# An antibody Fv against a bacterial YdhG-like domain-containing protein

The starting design was an antibody Fv that sat on a bacterial YdhG-like domain-containing protein with both its heavy chain (HC) and light chain (LC) engaged. All structures and binding outcomes described here were computed, not measured.

Target: MVVKTKFKSVDEYISTQPQDVQAALKRVRATIRKALPGADEVISYQIPTYKINGQRVIFFAGWKEHYSIYPVGGVEKTLKKELAPYGIEKGTIRFPLSKPVPVKLIERIATLRAKEAAAGAKAKKR

Starting design: VH: QITLKESGPTLVKPTQTLTLTCTVSGFSLTIYQVNWIRQPPGKALEWLGVIFEDNLIFYNAAFMSRLTITKDNSKNQVVLTMNNMDPVDTATYYCARAGDTLSIGIFAYWGQGTLVTVSS VL: DIQMTQSPSSLSASVGDRVTITCKASQDIRNSVAWYQQKPGKAPKLLIYDASNRATGVPDRFSGSGYGTDFTFTISSLQPEDIATYFCQQYWGYPYTFGQGTKLEIK

Computed backbone of the complex, before any changes:
Amino acid sequence: MVVKTKFKSVDEYISTQPQDVQAALKRVRATIRKALPGADEVISYQIPTYKINGQRVIFFAGWKEHYSIYPVGGVEKTLKKELAPYGIEKGTIRFPLSKPVPVKLIERIATLRAKEAAAGAKAKKR
Amino acid sequence: QITLKESGPTLVKPTQTLTLTCTVSGFSLTIYQVNWIRQPPGKALEWLGVIFEDNLIFYNAAFMSRLTITKDNSKNQVVLTMNNMDPVDTATYYCARAGDTLSIGIFAYWGQGTLVTVSS
Amino acid sequence: DIQMTQSPSSLSASVGDRVTITCKASQDIRNSVAWYQQKPGKAPKLLIYDASNRATGVPDRFSGSGYGTDFTFTISSLQPEDIATYFCQQYWGYPYTFGQGTKLEIK
Repeated sequence: MVVKTKFKSVDEYISTQPQDVQAALKRVRATIRKALPGADEVISYQIPTYKINGQRVIFFAGWKEHYSIYPVGGVEKTLKKELAPYGIEKGTIRFPLSKPVPVKLIERIATLRAKEAAAGAKAKKR
Repeated sequence: QITLKESGPTLVKPTQTLTLTCTVSGFSLTIYQVNWIRQPPGKALEWLGVIFEDNLIFYNAAFMSRLTITKDNSKNQVVLTMNNMDPVDTATYYCARAGDTLSIGIFAYWGQGTLVTVSS
Repeated sequence: DIQMTQSPSSLSASVGDRVTITCKASQDIRNSVAWYQQKPGKAPKLLIYDASNRATGVPDRFSGSGYGTDFTFTISSLQPEDIATYFCQQYWGYPYTFGQGTKLEIK
């Protein structure tokens, strides 16, 4: 149950990621915080995590040549056209560093994920 | 007693799909994550991916296009599916779990492993 | 991916000897290193985590040290039952990666 985290904050996580991805991660973080102002920003699974009412809503992570958002969930179907330019594979949305951070798309992803997580939490409590 | 046990075919032909099942006991898949790790003969271990208690899955990018991990909490089973097998995929496949108070990447519990040979 | 380069690939030592194995990470991973023992035909066994902490039930002759990129695993007095392959693993970032191992034999 209790899993030790190596990072104490999202600030710390971002500062230790590959230098080329840090600016994108800061922008992703700002975008999600704006879209989900009531969410708790924590580290889960060793990556940045946003929780609402104890439910994990959305994660992001930096990689050497891209960054990712998890989980895609039902967003894949709802935003199929908007997500088509990006790598979607097995619940992961991959964003190349060669493109600008798609702020409006990420806002929509975060908002839809929050709705999905709220519905799932209601079902589990029953 | 915490146990993990891999089961499935030991011989697969090139291009076929491998399906392995990790059956767990002594802990709940609704609480703990399970990892798949393989070891080609005489070579280093390779982490394949992890499925978390809330069904979030991280895959090693090197295998992600061919690899699917699923689970059934009520059956205590985690399933690995790997498409388009090749002789270089010959390895012993393990499932593993982190320790109770340890980081998720520290594997305290391992299955015995199952050798999968890929050949014509 | 973070590469873990382990040395030596093999070594032979006498009972009672001090044995040292090293791993070098391709980037700063702080103390996010674990060390495993693997006997032929068996699954790996966790010995050391967070670079220097012994796992439960592991004898105190096994130790580890390091921070950043350079890590050392030591057996202070080699015992006959320590014949195995030893390897390091980083868990700083995904994918988790392993050293290629050091095969330890008794002279």

Numbering is sequential along each chain, and residues without an HC or LC label belong to the target. In CDR-H2, HC Phe52, HC Glu53, HC Asp54 and HC Leu56 gathered around Tyr45, on a target loop, while CDR-H3 reached Val3, Tyr45 and Gln46. The light chain lay along the target's N-terminal region, pairing LC Asp50 with Lys4 and LC Arg30 with Glu12, and resting LC Trp92 against Lys6, Phe7 and Thr16.

## The flank of CDR-H2 and the CDR3 loops

The first candidate, HC Tyr59Glu, replaced a CDR-H2 ring that lay against target Lys90. It ranked far worse than the starting design, which remained the baseline. No reliable binding pose emerged. A carboxylate might seem a natural partner for lysine, but the ring's broad packing surface probably mattered more than charge.

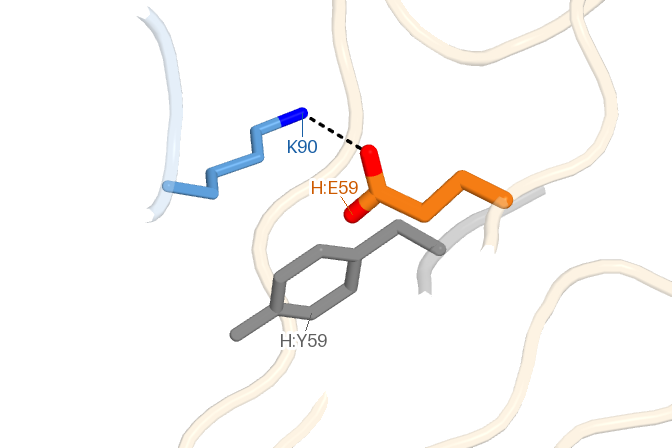
HC Tyr59Glu beside target Lys90, with the old side chain in gray, the new one in orange and the target in blue. Throughout, dashed lines are the polar contacts of just the one model drawn; some don't hold up in repeat predictions, and the text doesn't count them.

HC Thr101Phe changed a CDR-H3 residue that only grazed target Val2 and Lys4. Predicted affinity was far lower, and the Fv could not be placed with confidence. There may be no room here for a bulky aromatic ring.

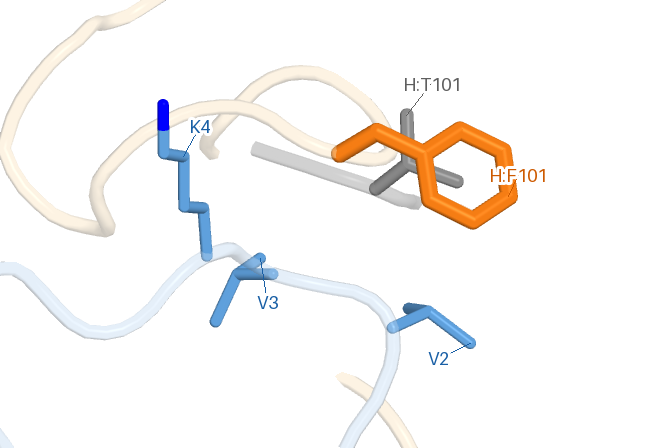
HC Thr101Phe with target Val2, Val3 and Lys4.

In CDR-L3, LC Gly93Leu put a side chain on a residue that had no consistent contact with the target. This candidate ranked far better and became the baseline. The leucine settled against Phe7. Elsewhere, HC Phe58 reached Tyr45, HC Met64 met Arg94 and HC Ser103 hydrogen-bonded to the Lys4 backbone, although HC Thr68 lost its bond to Lys90. Covering a hydrophobic patch that glycine had left open likely seated the whole Fv better.

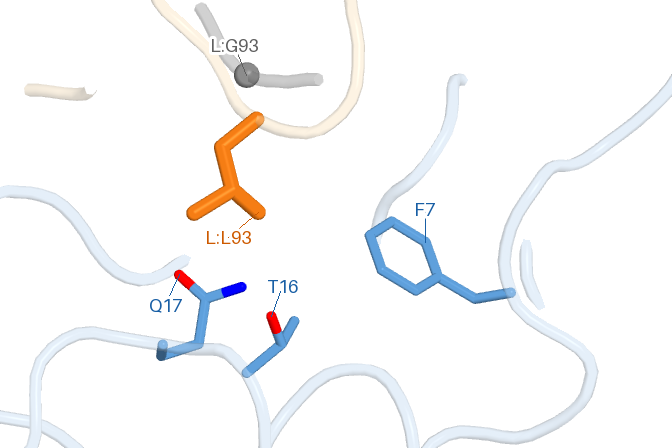
LC Gly93Leu with target Phe7, Thr16 and Gln17.

Further along that loop, LC Pro95Met replaced a proline resting on target Trp63. The candidate underperformed in silico by a wide margin. Methionine still touched Trp63, as HC Phe58 now did, and the CDR-L3 backbone gained hydrogen bonds to Lys6. However, HC Leu56 left Phe59, HC Phe58 left Tyr45 and HC Ser103 released Lys4. Proline's rigidity probably held the loop in a shape that suited both chains.

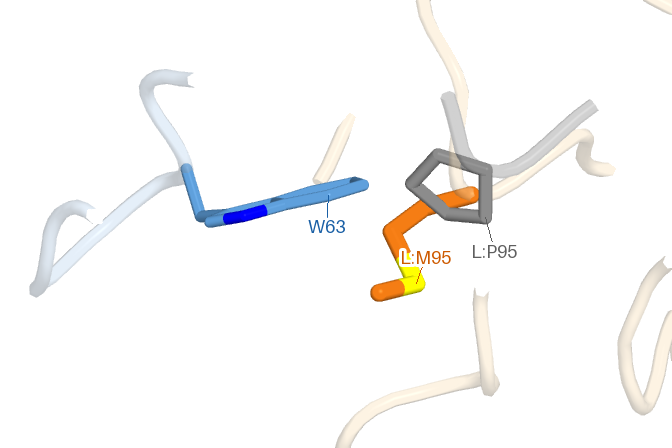
LC Pro95Met next to target Trp63.

HC Ile104Met altered the CDR-H3 residue nestled against target Val3, Tyr45 and Gln46. Predicted affinity was essentially unchanged, so the baseline stood. Methionine kept the same partners, and LC Leu93 picked up Thr16. The site appeared to accept either a branched or a flexible hydrophobic side chain.

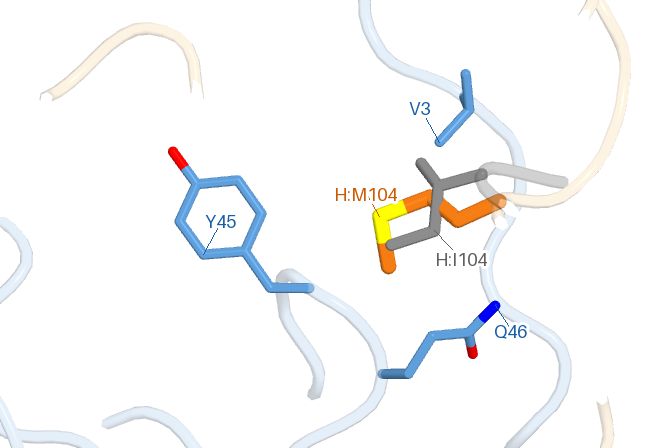
HC Ile104Met among target Val3, Tyr45 and Gln46.

HC Thr101Glu returned to the threonine that skimmed target Val2 and Lys4. It ranked level with the baseline and was not kept. Glutamate stayed just as peripheral, forming no salt bridge with Lys4, while LC Leu93 again reached Thr16. A flexible polar side chain can presumably turn toward solvent more easily than phenylalanine could.

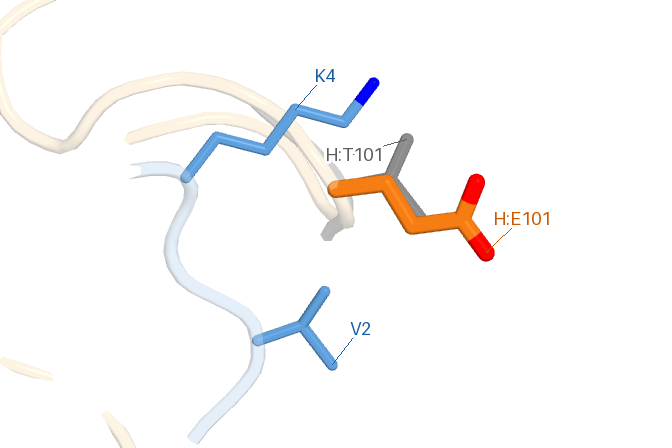
HC Thr101Glu with target Val2 and Lys4.

## The Tyr45 surface and the CDR1 loops

HC Phe58Thr exchanged a CDR-H2 ring that lay across target Tyr45, Ile47 and Tyr70. It ranked far worse and gave no trustworthy pose. Threonine was probably too small and polar for this largely hydrophobic surface.

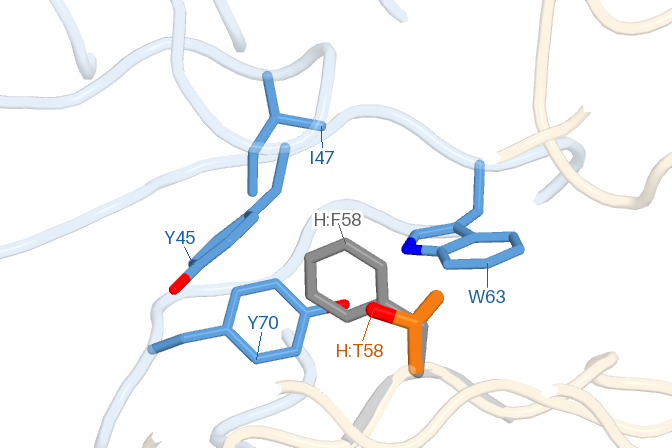
HC Phe58Thr, laid onto the baseline pose, with target Tyr45, Ile47, Trp63 and Tyr70.

In CDR-H1, HC Ile31Trp enlarged the residue touching target Met1. The ranking hardly moved, and isoleucine stayed. Tryptophan also leaned on Met1, while the bond from HC Ser103 to Lys4 disappeared. Chain termini are often mobile, which may be why the extra bulk made little difference.

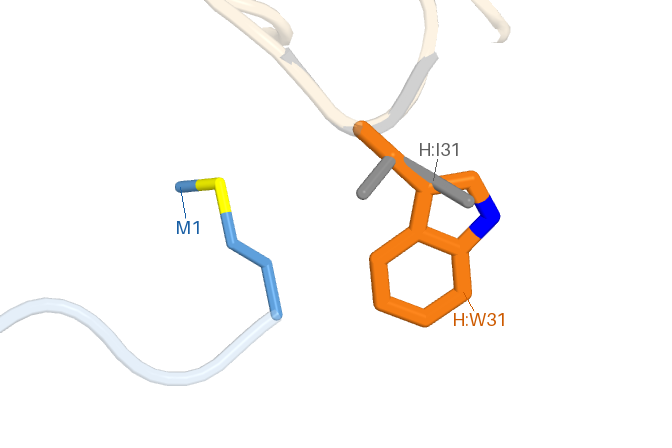
HC Ile31Trp beside target Met1.

LC Gln27Tyr changed a CDR-L1 residue that hydrogen-bonded to the backbone of Thr16, in a target helix. Predicted affinity was much lower. Tyrosine preserved that bond, but the salt bridge from LC Arg30 to Glu12 was lost, along with the contacts of HC Met64 with Arg94 and HC Ser103 with Lys4. Such scattered losses suggest that the larger ring nudged the Fv out of position.

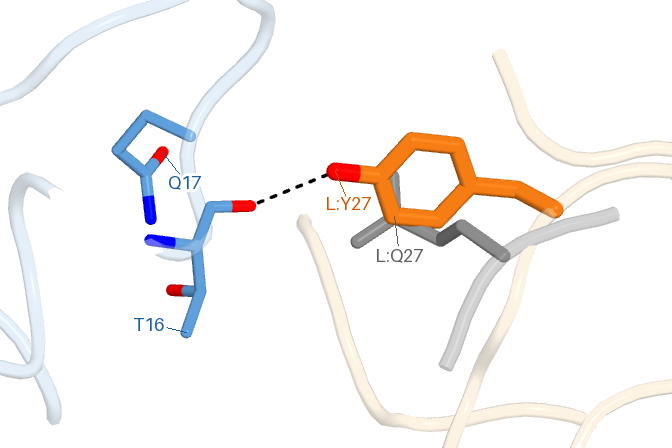
LC Gln27Tyr with target Thr16 and Gln17.

## CDR-H2 and the neighboring CDR-H3

HC Phe52Lys put a charged side chain in place of a ring that pressed on target Tyr45. This candidate underperformed heavily in silico, and its pose was uncertain. The likely cost was losing aromatic packing while bringing a charge into a hydrophobic contact.

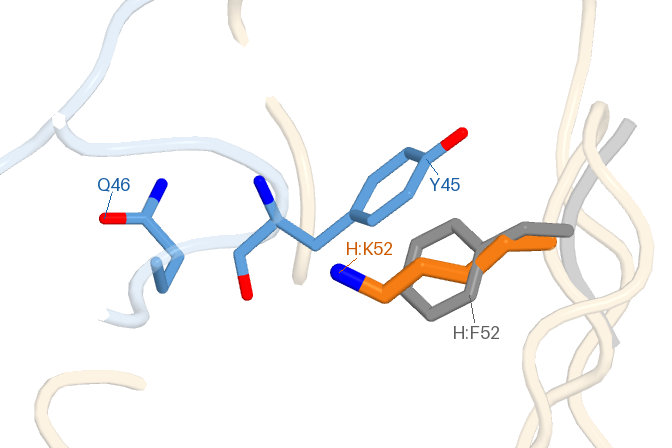
HC Phe52Lys, laid onto the baseline pose, with target Tyr45 and Gln46.

HC Phe52Leu swapped the same partner of Tyr45 for an aliphatic residue. It too ranked far worse. Leucine still touched Tyr45, joined by HC Gln33, but HC Asp54 and HC Leu56 both lost their hold on that tyrosine. Hydrophobicity alone was apparently insufficient, and the phenyl ring may have positioned Tyr45 for the rest of the loop.

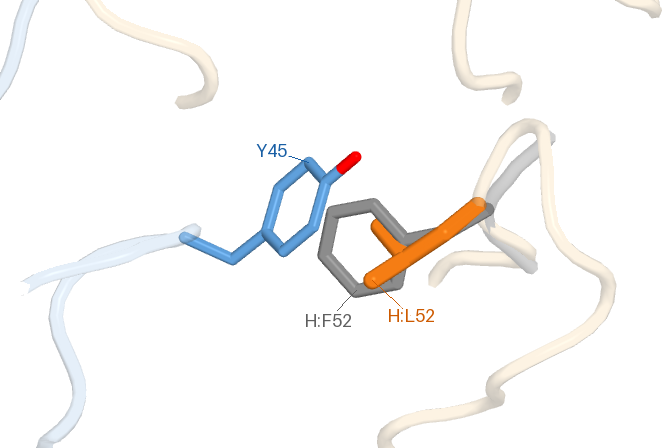
HC Phe52Leu beside target Tyr45.

In CDR-H3, HC Leu102Tyr replaced a residue in glancing contact with target Val3 and Lys4. Predicted affinity stayed about the same, and the baseline was retained. Tyrosine engaged the target no more than leucine had, consistent with a side chain pointing mostly away from the interface.

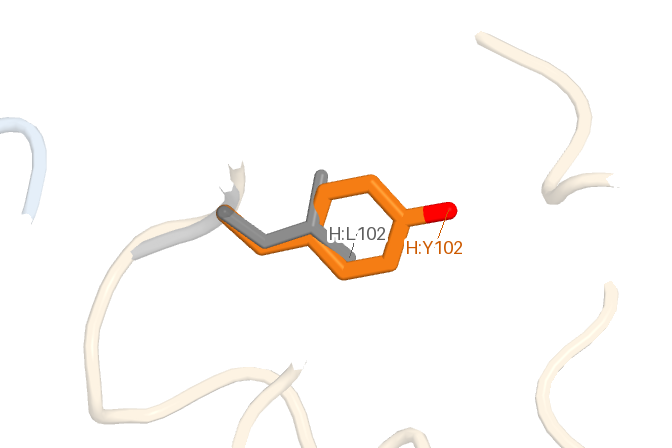
HC Leu102Tyr, with no target residue near enough to be drawn.

HC Asp54Glu lengthened a side chain that lay against target Tyr45, hydrogen-bonded to it and formed a salt bridge with Arg56. The candidate ranked far below the baseline. Glutamate made no lasting target contact, HC Glu53 and HC Phe58 no longer packed against Tyr45, and HC Ser103 lost Lys4. Since the charge was unchanged, the extra methylene was probably more than this close fit allowed.

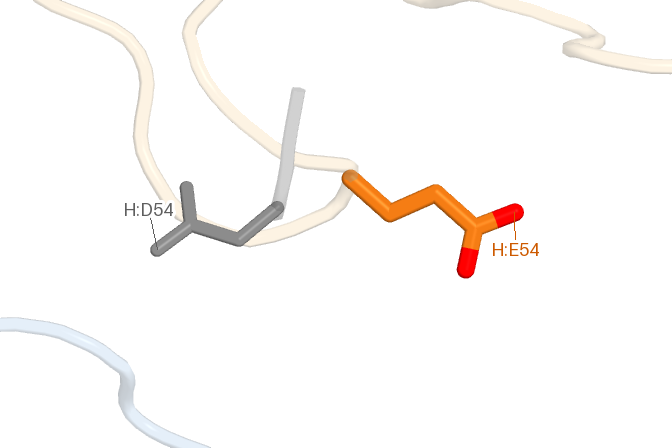
HC Asp54Glu, with the baseline binder laid onto the new pose and no target residue near enough to be drawn.

HC Phe58Ile revisited the ring spanning target Tyr45, Ile47 and Tyr70. It outperformed the baseline in silico and was carried forward alongside LC Gly93Leu. Isoleucine gave up the old partners for Trp63, which HC Ala61 now also touched. LC Leu93 gained Thr16, while HC Ser103 lost its bond to Lys4. Isoleucine and threonine are both beta-branched, so their opposite results suggest that this position needed nonpolar bulk, though not necessarily a ring.

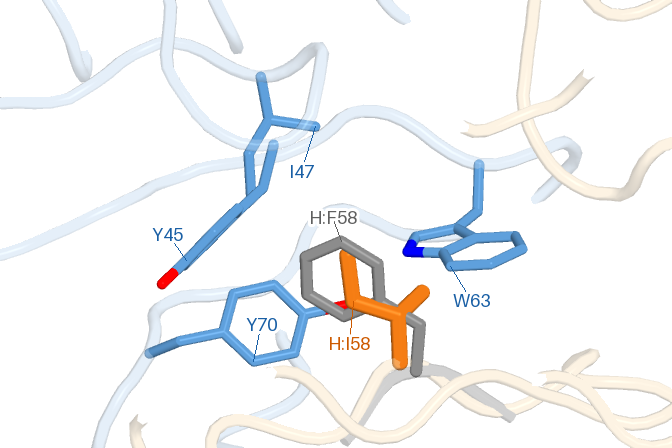
HC Phe58Ile with target Tyr45, Ile47, Trp63 and Tyr70.

## Around Lys6, Arg56 and Phe7

LC Asn31Asp placed a charge on a CDR-L1 residue that hydrogen-bonded to target Lys6. It ranked about even with the new baseline and was not adopted. The hydrogen bond became a salt bridge, but the added attraction may have been offset by the cost of stripping water from the charges.

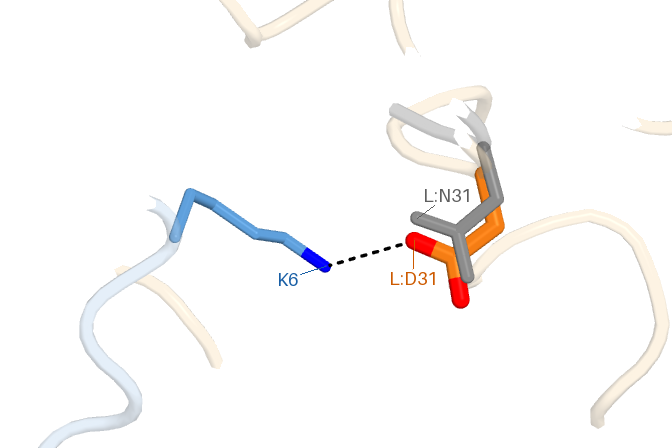
LC Asn31Asp next to target Lys6.

HC Asp54Ser shortened and neutralized the aspartate that engaged target Tyr45 and Arg56. There was no appreciable change in predicted affinity, so aspartate remained. Serine kept the hydrogen bond to Tyr45, and HC Glu53 took over the salt bridge to Arg56. HC Met64 lost Glu89, and LC Asp50 lost Lys4. Taken with the glutamate result, this suggests that a short polar side chain mattered more here than charge.

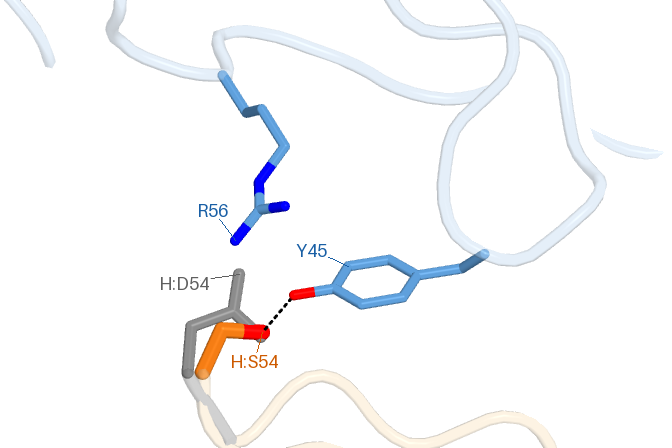
HC Asp54Ser with target Tyr45 and Arg56.

LC Leu93Asp put a carboxylate where leucine covered target Phe7 and Thr16. This candidate ranked worse. Aspartate hydrogen-bonded to Gln17 and LC Tyr96 engaged Gln46, but the leucine's packing was gone. So were the hydrogen bonds from LC Gln27 to the Thr16 backbone and from LC Trp92 to Thr16, and the salt bridge from LC Asp50 to Lys4. The new contacts apparently could not make up for uncovering the hydrophobic patch.

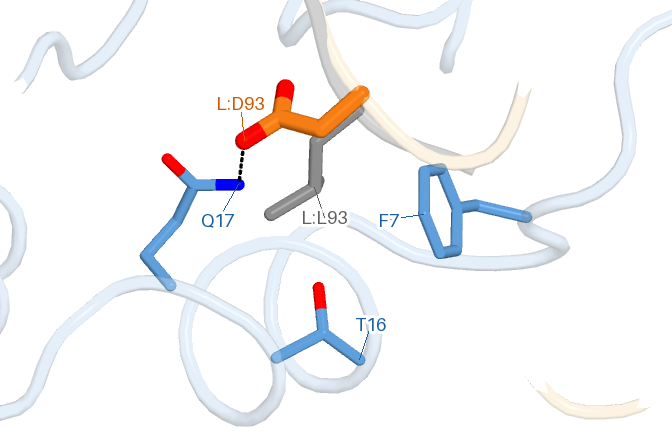
LC Leu93Asp with target Phe7, Thr16 and Gln17.

## The whole interface

The best design overall was LC Gly93Leu/HC Phe58Ile. It ranked far better than the starting design, and its interface was predicted with confidence.

Final design: VH: QITLKESGPTLVKPTQTLTLTCTVSGFSLTIYQVNWIRQPPGKALEWLGVIFEDNLIIYNAAFMSRLTITKDNSKNQVVLTMNNMDPVDTATYYCARAGDTLSIGIFAYWGQGTLVTVSS VL: DIQMTQSPSSLSASVGDRVTITCKASQDIRNSVAWYQQKPGKAPKLLIYDASNRATGVPDRFSGSGYGTDFTFTISSLQPEDIATYFCQQYWLYPYTFGQGTKLEIK

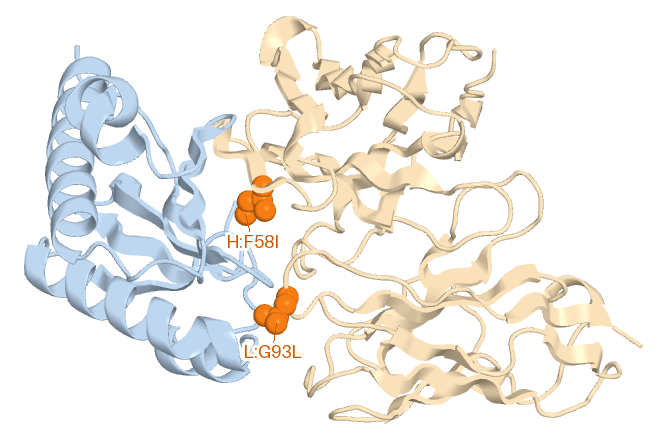
The final complex, with the target in pale blue, the binder in pale orange and the side chains that differ from the start as orange spheres.

The predictions favored a binder that enclosed target Tyr45 and covered the hydrophobic surfaces at Phe7 and Trp63. Around Tyr45, that meant an aromatic ring at HC 52 and a short hydrogen-bonding residue at HC 54, with an acid nearby for Arg56. Phe7 was best served by leucine at LC 93, and Trp63 by isoleucine at HC 58 together with proline at LC 95. At the edges, the predictions favored keeping HC Tyr59 against Lys90 and LC Gln27 against Thr16.

HC 31, HC 102, HC 104 and LC 31 each tolerated the substitution tried without benefit, as HC 101 did glutamate. The predictions argued against charged or small polar residues at the hydrophobic contacts, a longer acid at HC 54, aliphatic replacements for HC Phe52 or LC Pro95, and aromatic bulk at HC 101 or LC 27.